The target is a Myb-like domain-containing protein from Aphanomyces astaci.

Target sequence: MATASKRRFTEEEDVMLLREVNARMPFRVRRGAVMDAWAEVAAALLSHEDFDRPGFDAKRAHNRFTLLLEGHRGDNRESMRASGVDEEYSEKMQLLDELLSAYDDNKAAERGRLEEAQREADRIESLG

Starting binder sequence: QDLLEEAFEAFYEEWMESDPDLEDDLDDEAGGDPSRKRKIRRKLRDAAREWFDDWIDEYLRSQ

Modelled complex:
């Protein structure tokens, strides 16, 4: 008799998600397109027979990605303190390294644009 | 402005409730470390706010 199994993500599922995020970079799209970009990630995953998660959607894809990314950020910080050597450098870790860098670069670029816009607004306000 | 914060809080509550595995997944990722859990949860909330802002912008544009 099969027992109820937990609905935890497997490493295979996480790699499939991270591959799609790496291909589509949904956090880079313009304002107003973010929800559609994450929906495309979820739809691509649902099209695969090996990704059997009925009800998976844009929100869940975004949430899982955020958990994996921030967990990896924390692991990198601790790994550099404890050891510089791992037994194996997995595809999951490769994807997360690349995505963490891309995500942080995008956030820095957004901050730069916001700071530039603020300086322009301050200039305009000072003319009044 | 206070209305937007109230709207976000309602959005975030629904966001967390609509993904019923999220809290368990967060616990697993935190590995029993309360500090790590708080850091990741804060990032989840920040991400939800960005999504909320994007959704609000799209809704207003579509009106």
């Amino acid at each position: 008799m099969a027992t109820a199994s937990k609905r935890r993500f497997t490493e295979e599922e996480d790699v499939m998600l991270l591959r799609e995020v790496n291909a589509r970079m949904p956090f880079r799209v313009r304002r107003g397109a973010v929800m559609d970009a994450w929906a495309e990630v979820a739809a691509a995953l649902l099209s695969h027979e090996d990704f059997d998660r009925p009800g998976f959607d844009a929100k869940r894809a975004h949430n899982r990605f955020t958990l994996l990314l921030e967990g990896h950020r924390g692991d990198n910080r601790e790994s550099m303190r404890a050891s510089g050597v791992d037994e194996e450098y997995s595809e999951k870790m490769q994807l997360l390294d690349e995505l963490l860098s891309a995500y942080d670069d995008n956030k820095a670029a957004e901050r730069g644009r916001l700071e530039e816009a603020q300086r322009e607004a301050d200039r305009i306000e000072s003319l009044g | 402005q206070d209305l937007l914060e109230e709207a976000f809080e309602a959005f975030y509550e629904e966001w967390m409730e609509s993904d019923p595995d999220l809290e368990d997944d967060l616990d697993d990722e935190a590995g029993g470390d309360p500090s790590r859990k708080r850091k990741i949860r804060r990032k989840l909330r920040d991400a939800a706010r960005e999504w909320f802002d994007d959704w609000i912008d799209e809704y207003l544009r579509s009106q």

All structures and outcomes here were computed, and none was confirmed by experiment.

The first round tried Ile40→Leu + Ala47→Tyr + Ala48→Glu in the binder's third helix. Ile40 rested against target Glu70, and both alanines grazed target His62. With these in place, the binder was predicted to underperform the starting design. Tyr47 reached target His62, Thr66 and Tyr103 and hydrogen-bonded to Glu70, but binder Trp15 and Leu22 lost contacts. The added bulk may have disturbed the fit nearby.

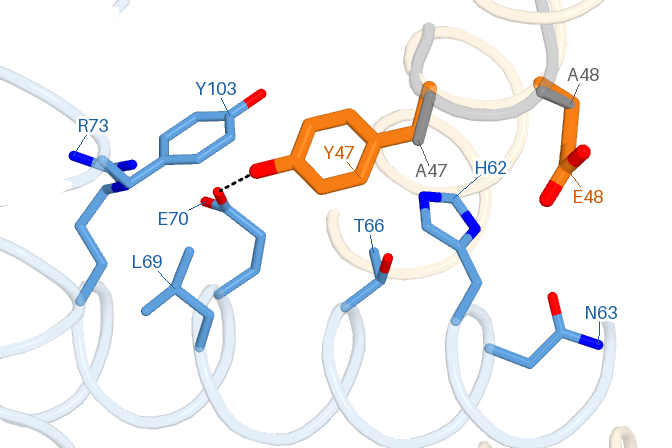
Ala47→Tyr and Ala48→Glu near target His62, Thr66 and Glu70, with old side chains gray, new ones orange and target residues blue. Throughout, dashed lines are the polar contacts of just the one model drawn; the text follows the consensus of the predictions, so the two can differ.

Next came Ser18→Arg + Leu26→Pro + Glu58→Asp, one in each helix. Ser18 hydrogen-bonded to target Lys59 and Arg60, Leu26 lay against target Leu67, and Glu58 brushed target Gly32. The mutant was expected to bind far worse, and it could not be placed reliably on the target. A helix-breaking proline and an arginine facing positive residues were both plausible causes.

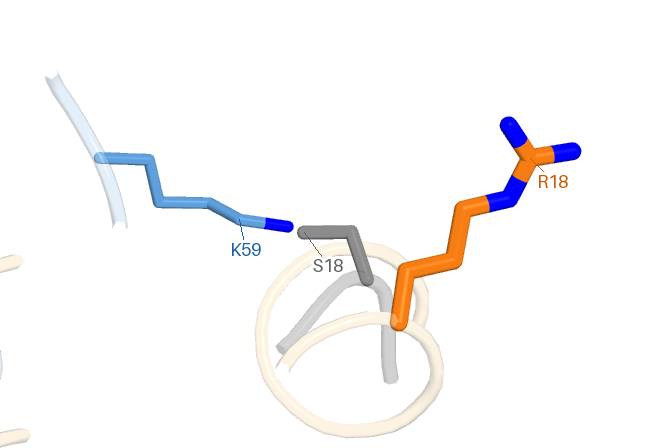
Ser18→Arg beside target Lys59.

Round three combined Asp19→Ile + Asp28→Phe + Arg36→Met, in the first loop, second helix and third helix. The old residues formed salt bridges with target Arg60, Arg8 and Asp75, respectively. In predicted binding, the result was far inferior to the starting design. Ile19 and Phe28 still touched the arginines, while Met36 made only glancing contact. Greasy side chains were probably poor substitutes for matched charges.

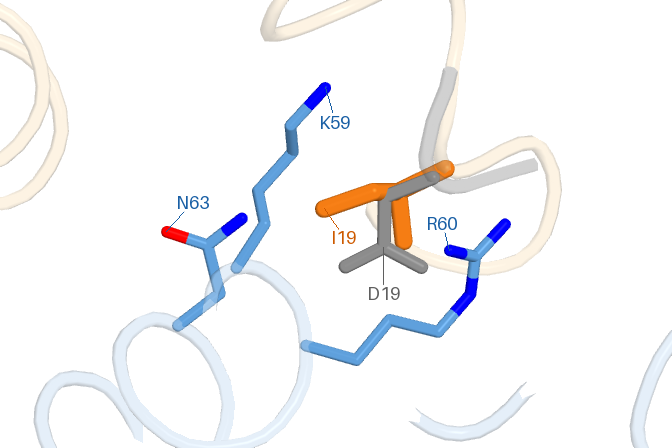
Asp19→Ile with target Lys59, Arg60 and Asn63.

Trp15→Leu + Leu26→Ser + Asp33→Asn followed. Trp15, in the first helix, covered target Lys59, His62 and Asn63 and hydrogen-bonded to the last. Leu26 met target Leu67, and loop residue Asp33 sat near the like-charged target Glu78. As modelled, this mutant looked like a step backward. The binder shifted, Ser26 and Asn33 made no lasting contact, and Asp19 lost its salt bridge to target Arg60. Leu15 could not supply the ring's hydrogen bond, which may have helped set the pose.

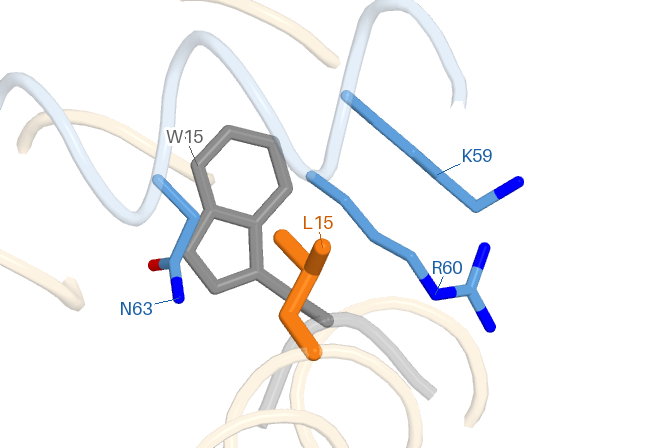
Trp15→Leu near target Lys59, Arg60 and Asn63, with the old binder laid onto the new pose.

Ile40→Met changed only the residue leaning on target Glu70. With it in place, the binder was predicted to match the starting design, which was retained. Methionine also reached target Leu67 and Gly71, but binder Glu29 lost its contact with Gly71, so the longer chain may merely have redistributed the packing.

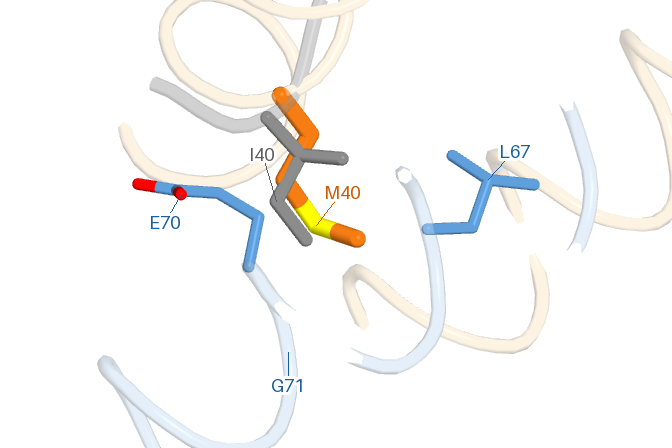
Ile40→Met with target Leu67, Glu70 and Gly71.

Leu26→Arg put a charge in the second helix where leucine had met target Leu67. The mutant was expected to bind less well. Arginine kept that contact, but binder Asp19 lost its bridge to target Arg60. A long, charged chain probably suited this hydrophobic spot poorly.

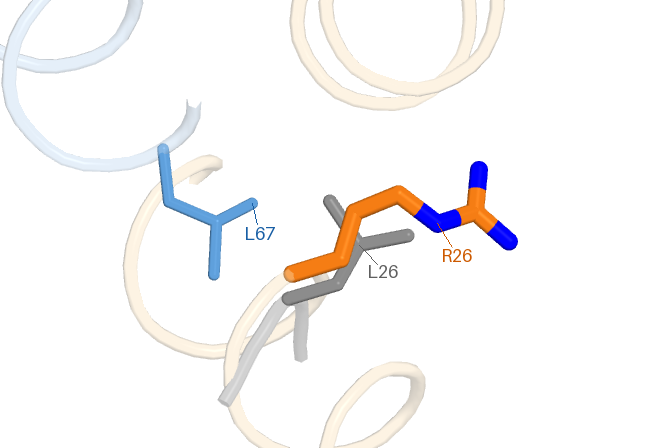
Leu26→Arg against target Leu67.

Glu58→Arg reversed a charge late in the third helix, where glutamate only skimmed target Gly32. In predicted binding, it was on par with the starting design and was not kept. Arg58 hydrogen-bonded to the backbone of target Gly32 and paired with target Asp36. The contacts did not explain why no gain followed.

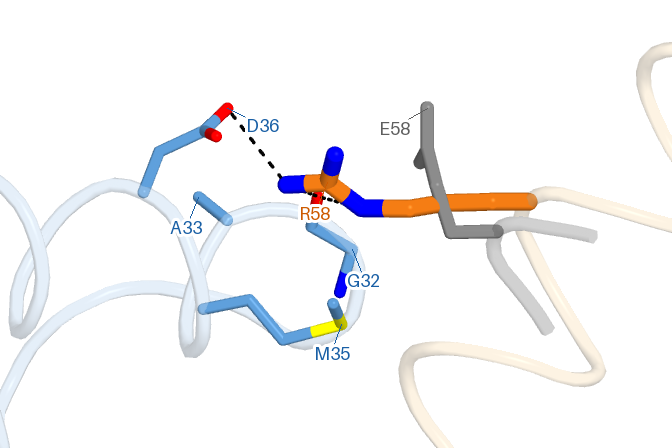
Glu58→Arg near target Gly32 and Asp36.

Round eight joined Ile40→Leu + Asp57→Glu + Glu58→Arg, all in the third helix. Ile40 touched target Glu70, Asp57 had no regular partner, and Glu58 lay at the edge of target Gly32. The modelled mutant looked like an improvement and became the best design so far. Leu40 stayed on Glu70, Glu57 reached target Arg31 and Gly32, and Arg58 again engaged Gly32 and Asp36. Longer side chains may have gripped this target loop better together. Since Arg58 alone had been neutral, at least one companion mutation seemed necessary.

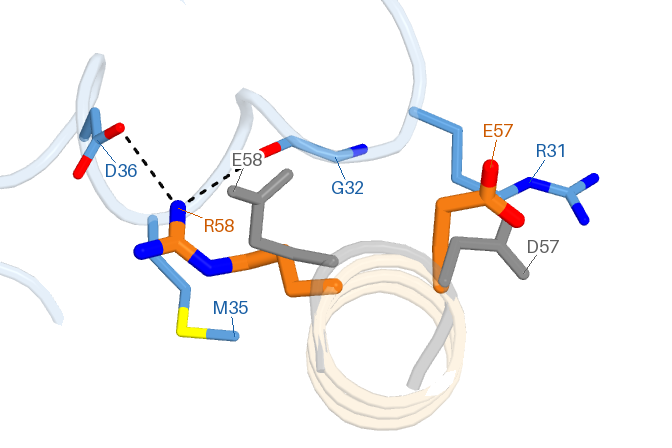
Glu58→Arg and Asp57→Glu with target Arg31, Gly32 and Asp36.

Leu44→Tyr enlarged a third-helix residue nestled among target Asn63, Thr66 and Leu67. With tyrosine in place, the binder was predicted to fall far short of the best design so far. Tyr44 hydrogen-bonded to Asn63 but left Thr66 and Leu67, and binder Leu22 and Ala47 lost contacts too. The ring was probably too large for this central site.

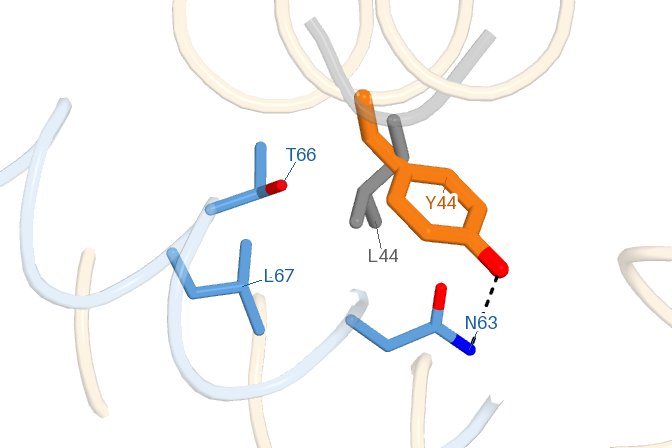
Leu44→Tyr with target Asn63, Thr66 and Leu67.

Arg58→Phe replaced the arginine holding target Gly32 and Asp36. This binder was expected to bind more weakly. Phenylalanine hardly reached Gly32 and could form neither the hydrogen bond nor the salt bridge, suggesting that the arginine's polar tip was useful in this design.

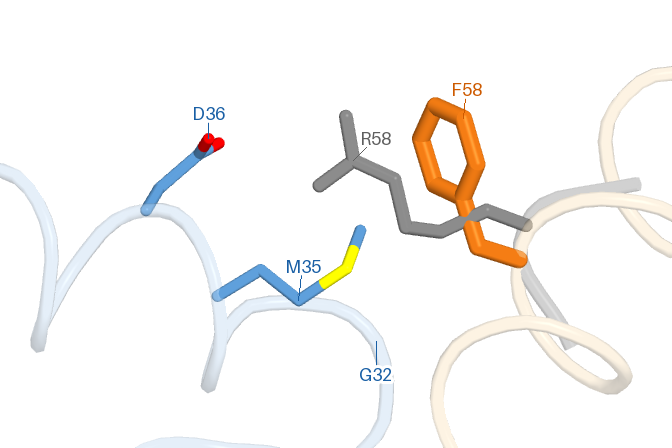
Arg58→Phe near target Gly32, Met35 and Asp36.

Leu26→Ala trimmed a side chain that by then only grazed target Leu67. In predicted binding, the mutant was superior to the best design so far and replaced it. Ala26 settled against Leu67, as did binder Leu40, while binder Asp21 met target Lys6. A small, helix-favoring residue may have let the surfaces sit closer.

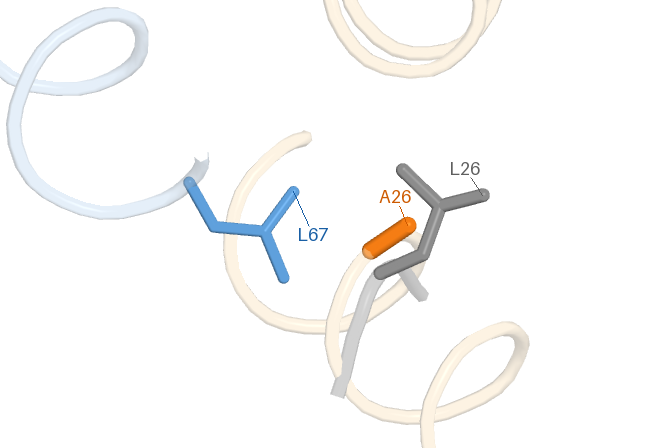
Leu26→Ala against target Leu67.

Asp24→His + Ala26→Gly + Glu29→Leu altered the second helix, where the old residues touched target Lys6, touched Leu67 and formed a salt bridge with Arg64, respectively. The prediction looked like a large step backward. His24 kept Lys6 and Gly26 scarcely met Leu67. Leu29 touched Leu67 but gave up the Arg64 bridge, and binder Asp19 parted from target Arg60. Lost charge pairs and a glycine-loosened helix could both have contributed.

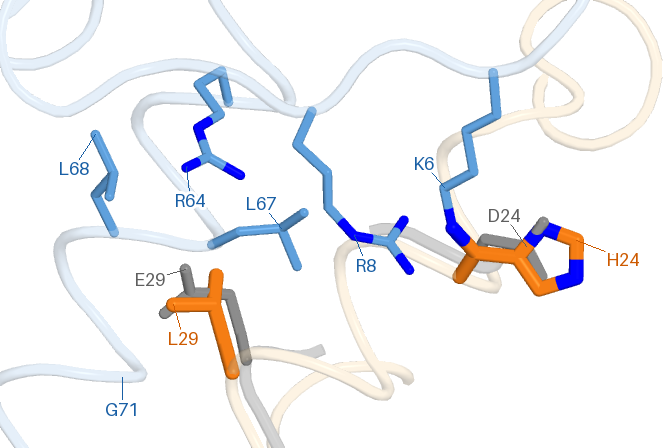
Glu29→Leu and Asp24→His with target Lys6, Arg64 and Leu67.

Round thirteen tried Asp19→Ser + Glu50→Arg + Arg58→Gly. Asp19 and Arg58 paired with target Arg60 and Asp36, and third-helix Glu50 brushed target His62 and Lys107. With these mutations, the binder was predicted to underperform the best design so far. Ser19 and Arg50 found hydrogen bonds to target Lys59 and Tyr103, but both salt bridges vanished and Arg50 faced the positive Lys107. Poorer charge matching probably outweighed the new bonds.

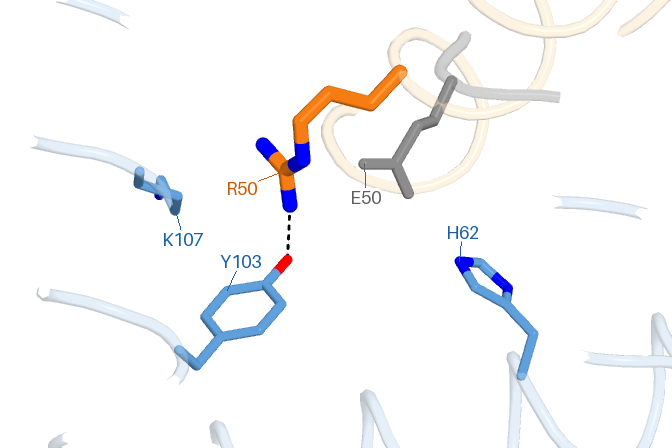
Glu50→Arg near target His62, Tyr103 and Lys107.

Ser18→Thr + Lys43→Arg + Asp53→Glu were all conservative. Ser18 hydrogen-bonded to target Lys59 and Arg60, while Lys43 and Asp53, in the third helix, touched target Glu70 and Arg31. The mutant was expected to bind worse. Thr18 kept the bonds, and Arg43 paired with Glu70 but approached the positive target Arg73. Glu53 loosened from Arg31, and binder Trp15 lost its hydrogen bond to target Asn63. No single cause stood out.

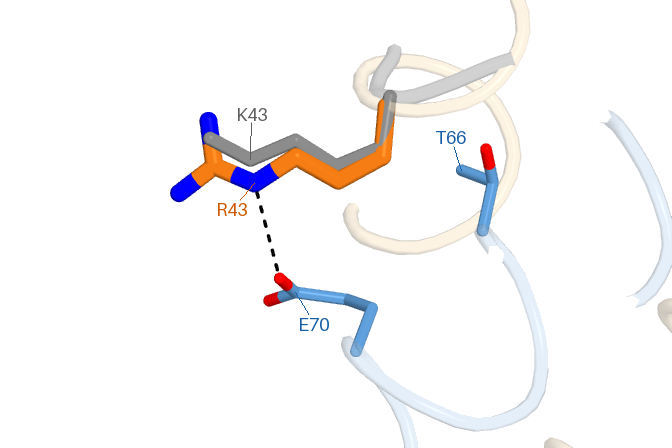
Lys43→Arg with target Thr66 and Glu70.

Asp19→Leu + Arg36→Lys + Glu57→Asn came next. Asp19 paired with target Arg60, Arg36 engaged target Gly71, Gly74 and Asp75, and Glu57 lay along target Arg31 and Gly32. In predicted binding, this was far inferior to the best design so far. Leu19 lost touch, Lys36 kept only Asp75, Asn57 made faint contact, and binder Trp15 left target Lys59 and Asn63. Weakening widely spaced anchors together probably loosened the whole interface.

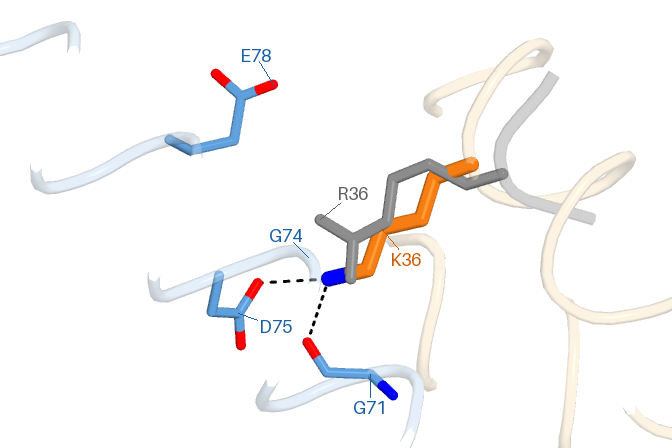
Arg36→Lys near target Gly71, Gly74 and Asp75.

Round sixteen combined Asp24→Arg + Asp25→Glu + Lys39→Glu. Both second-helix aspartates met target Lys6, Asp25 through a salt bridge, while third-helix Lys39 had no lasting partner. The modelled mutant looked like an improvement and was carried forward. Arg24 hydrogen-bonded to the Lys6 backbone and lay along target Arg8, Glu25 met target Phe9, and Glu39 paired with target Arg77. Binder Asp21 also bonded to target Ser5 and Lys6. Together, these gains apparently outweighed like charges near target Arg8 and Glu70.

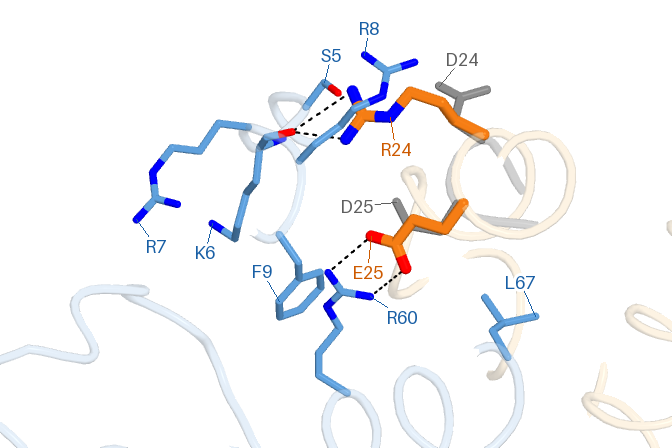
Asp24→Arg and Asp25→Glu with target Ser5, Lys6, Arg8 and Phe9.

Arg24→Ser + Ala26→Met + Leu40→Thr changed residues that held target Lys6 and Arg8, skimmed Leu67, and covered Leu67 and Glu70, respectively. With these in place, the binder was predicted to trail the best design so far. Ser24 lost contact, Met26 added none, Thr40 kept only Leu67, and binder Glu39 parted from target Arg77. The shorter chains at 24 and 40 may have lacked reach.

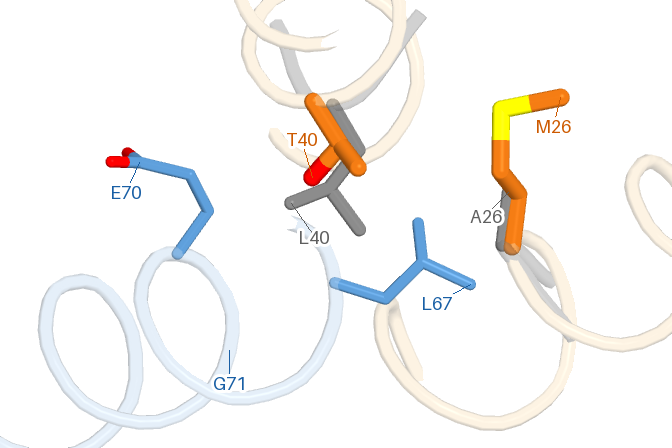
Leu40→Thr and Ala26→Met with target Leu67 and Glu70.

Trp51→Phe shrank a third-helix ring that rested on target Met35, Ala58 and Lys59 and hydrogen-bonded to His62. The mutant was expected to bind about equally and was not adopted. Phe51 lost the hydrogen bond but occupied the same site, also touching target Val34 and Trp38. Aromatic packing seemed to matter more than that bond.

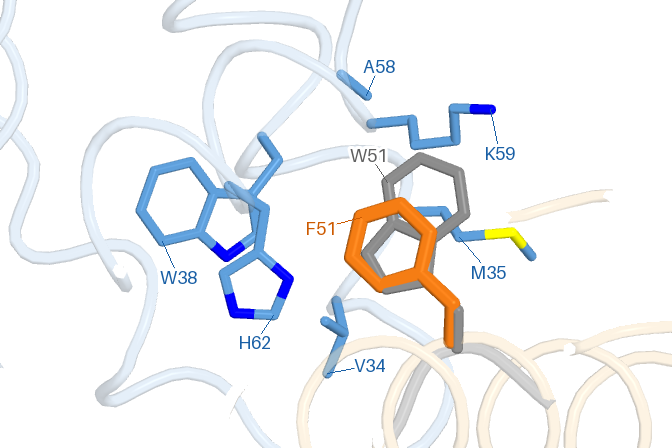
Trp51→Phe among target Val34, Met35, Trp38 and His62.

Asp28→Thr + Glu29→Thr + Asp54→Leu removed acidic groups. Asp28 and Glu29 paired with target Arg8 and Arg64, and third-helix Asp54 hydrogen-bonded to the target backbone from Gly32 to Met35. In predicted binding, the mutant was inferior to the best design so far. Both salt bridges disappeared, and Leu54 touched target Arg31, Val34 and Met35 without the backbone bonds. Nonpolar contact apparently could not make up for these losses.

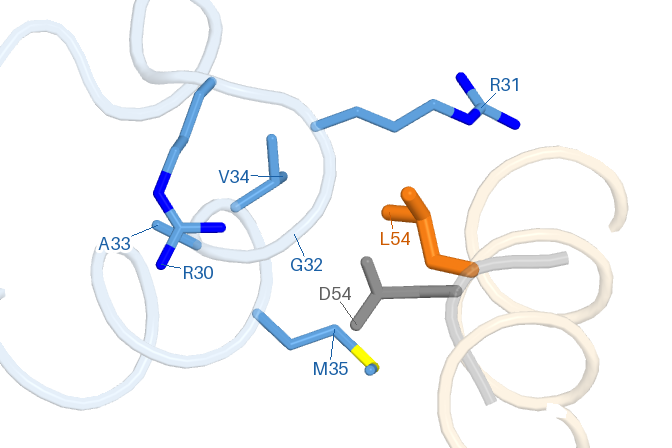
Asp54→Leu beside the target stretch from Arg31 to Met35.

The best design overall came from round sixteen and carried Asp24→Arg + Asp25→Glu + Leu26→Ala + Lys39→Glu + Ile40→Leu + Asp57→Glu + Glu58→Arg. It was predicted to bind far better than the start, with a confidently modelled interface.

Final binder sequence: QDLLEEAFEAFYEEWMESDPDLEREADDEAGGDPSRKRELRRKLRDAAREWFDDWIERYLRSQ

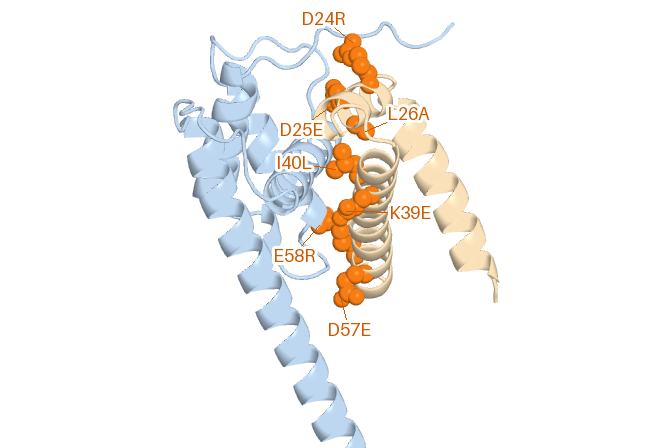
The final complex, with the target pale blue, the binder pale orange and side chains that differ from the start as orange spheres.

The predictions favored a snug center on the target helix running through Lys59, Asn63 and Leu67. On the binder, that meant keeping Trp15 and Leu44, using alanine at 26 and a medium hydrophobic residue at 40, and presenting tryptophan or phenylalanine at 51 toward target Met35.

Around that center they favored matched charges: binder Asp19, Asp28, Glu29 and Glu39 facing target Arg60, Arg8, Arg64 and Arg77, and binder Arg36 and Arg58 facing target Asp75 and Asp36. Binder Asp54 and Glu57 held the target loop around Gly32, while Asp21, Arg24 and Glu25 engaged its N-terminal stretch. Most of these preferences rested on combined mutations and were less certain individually. The clearest things to avoid, each tested alone, were tyrosine at 44, arginine at 26 and phenylalanine at 58. Every design that replaced Asp19, or put proline or glycine into a helix, was also predicted to bind worse.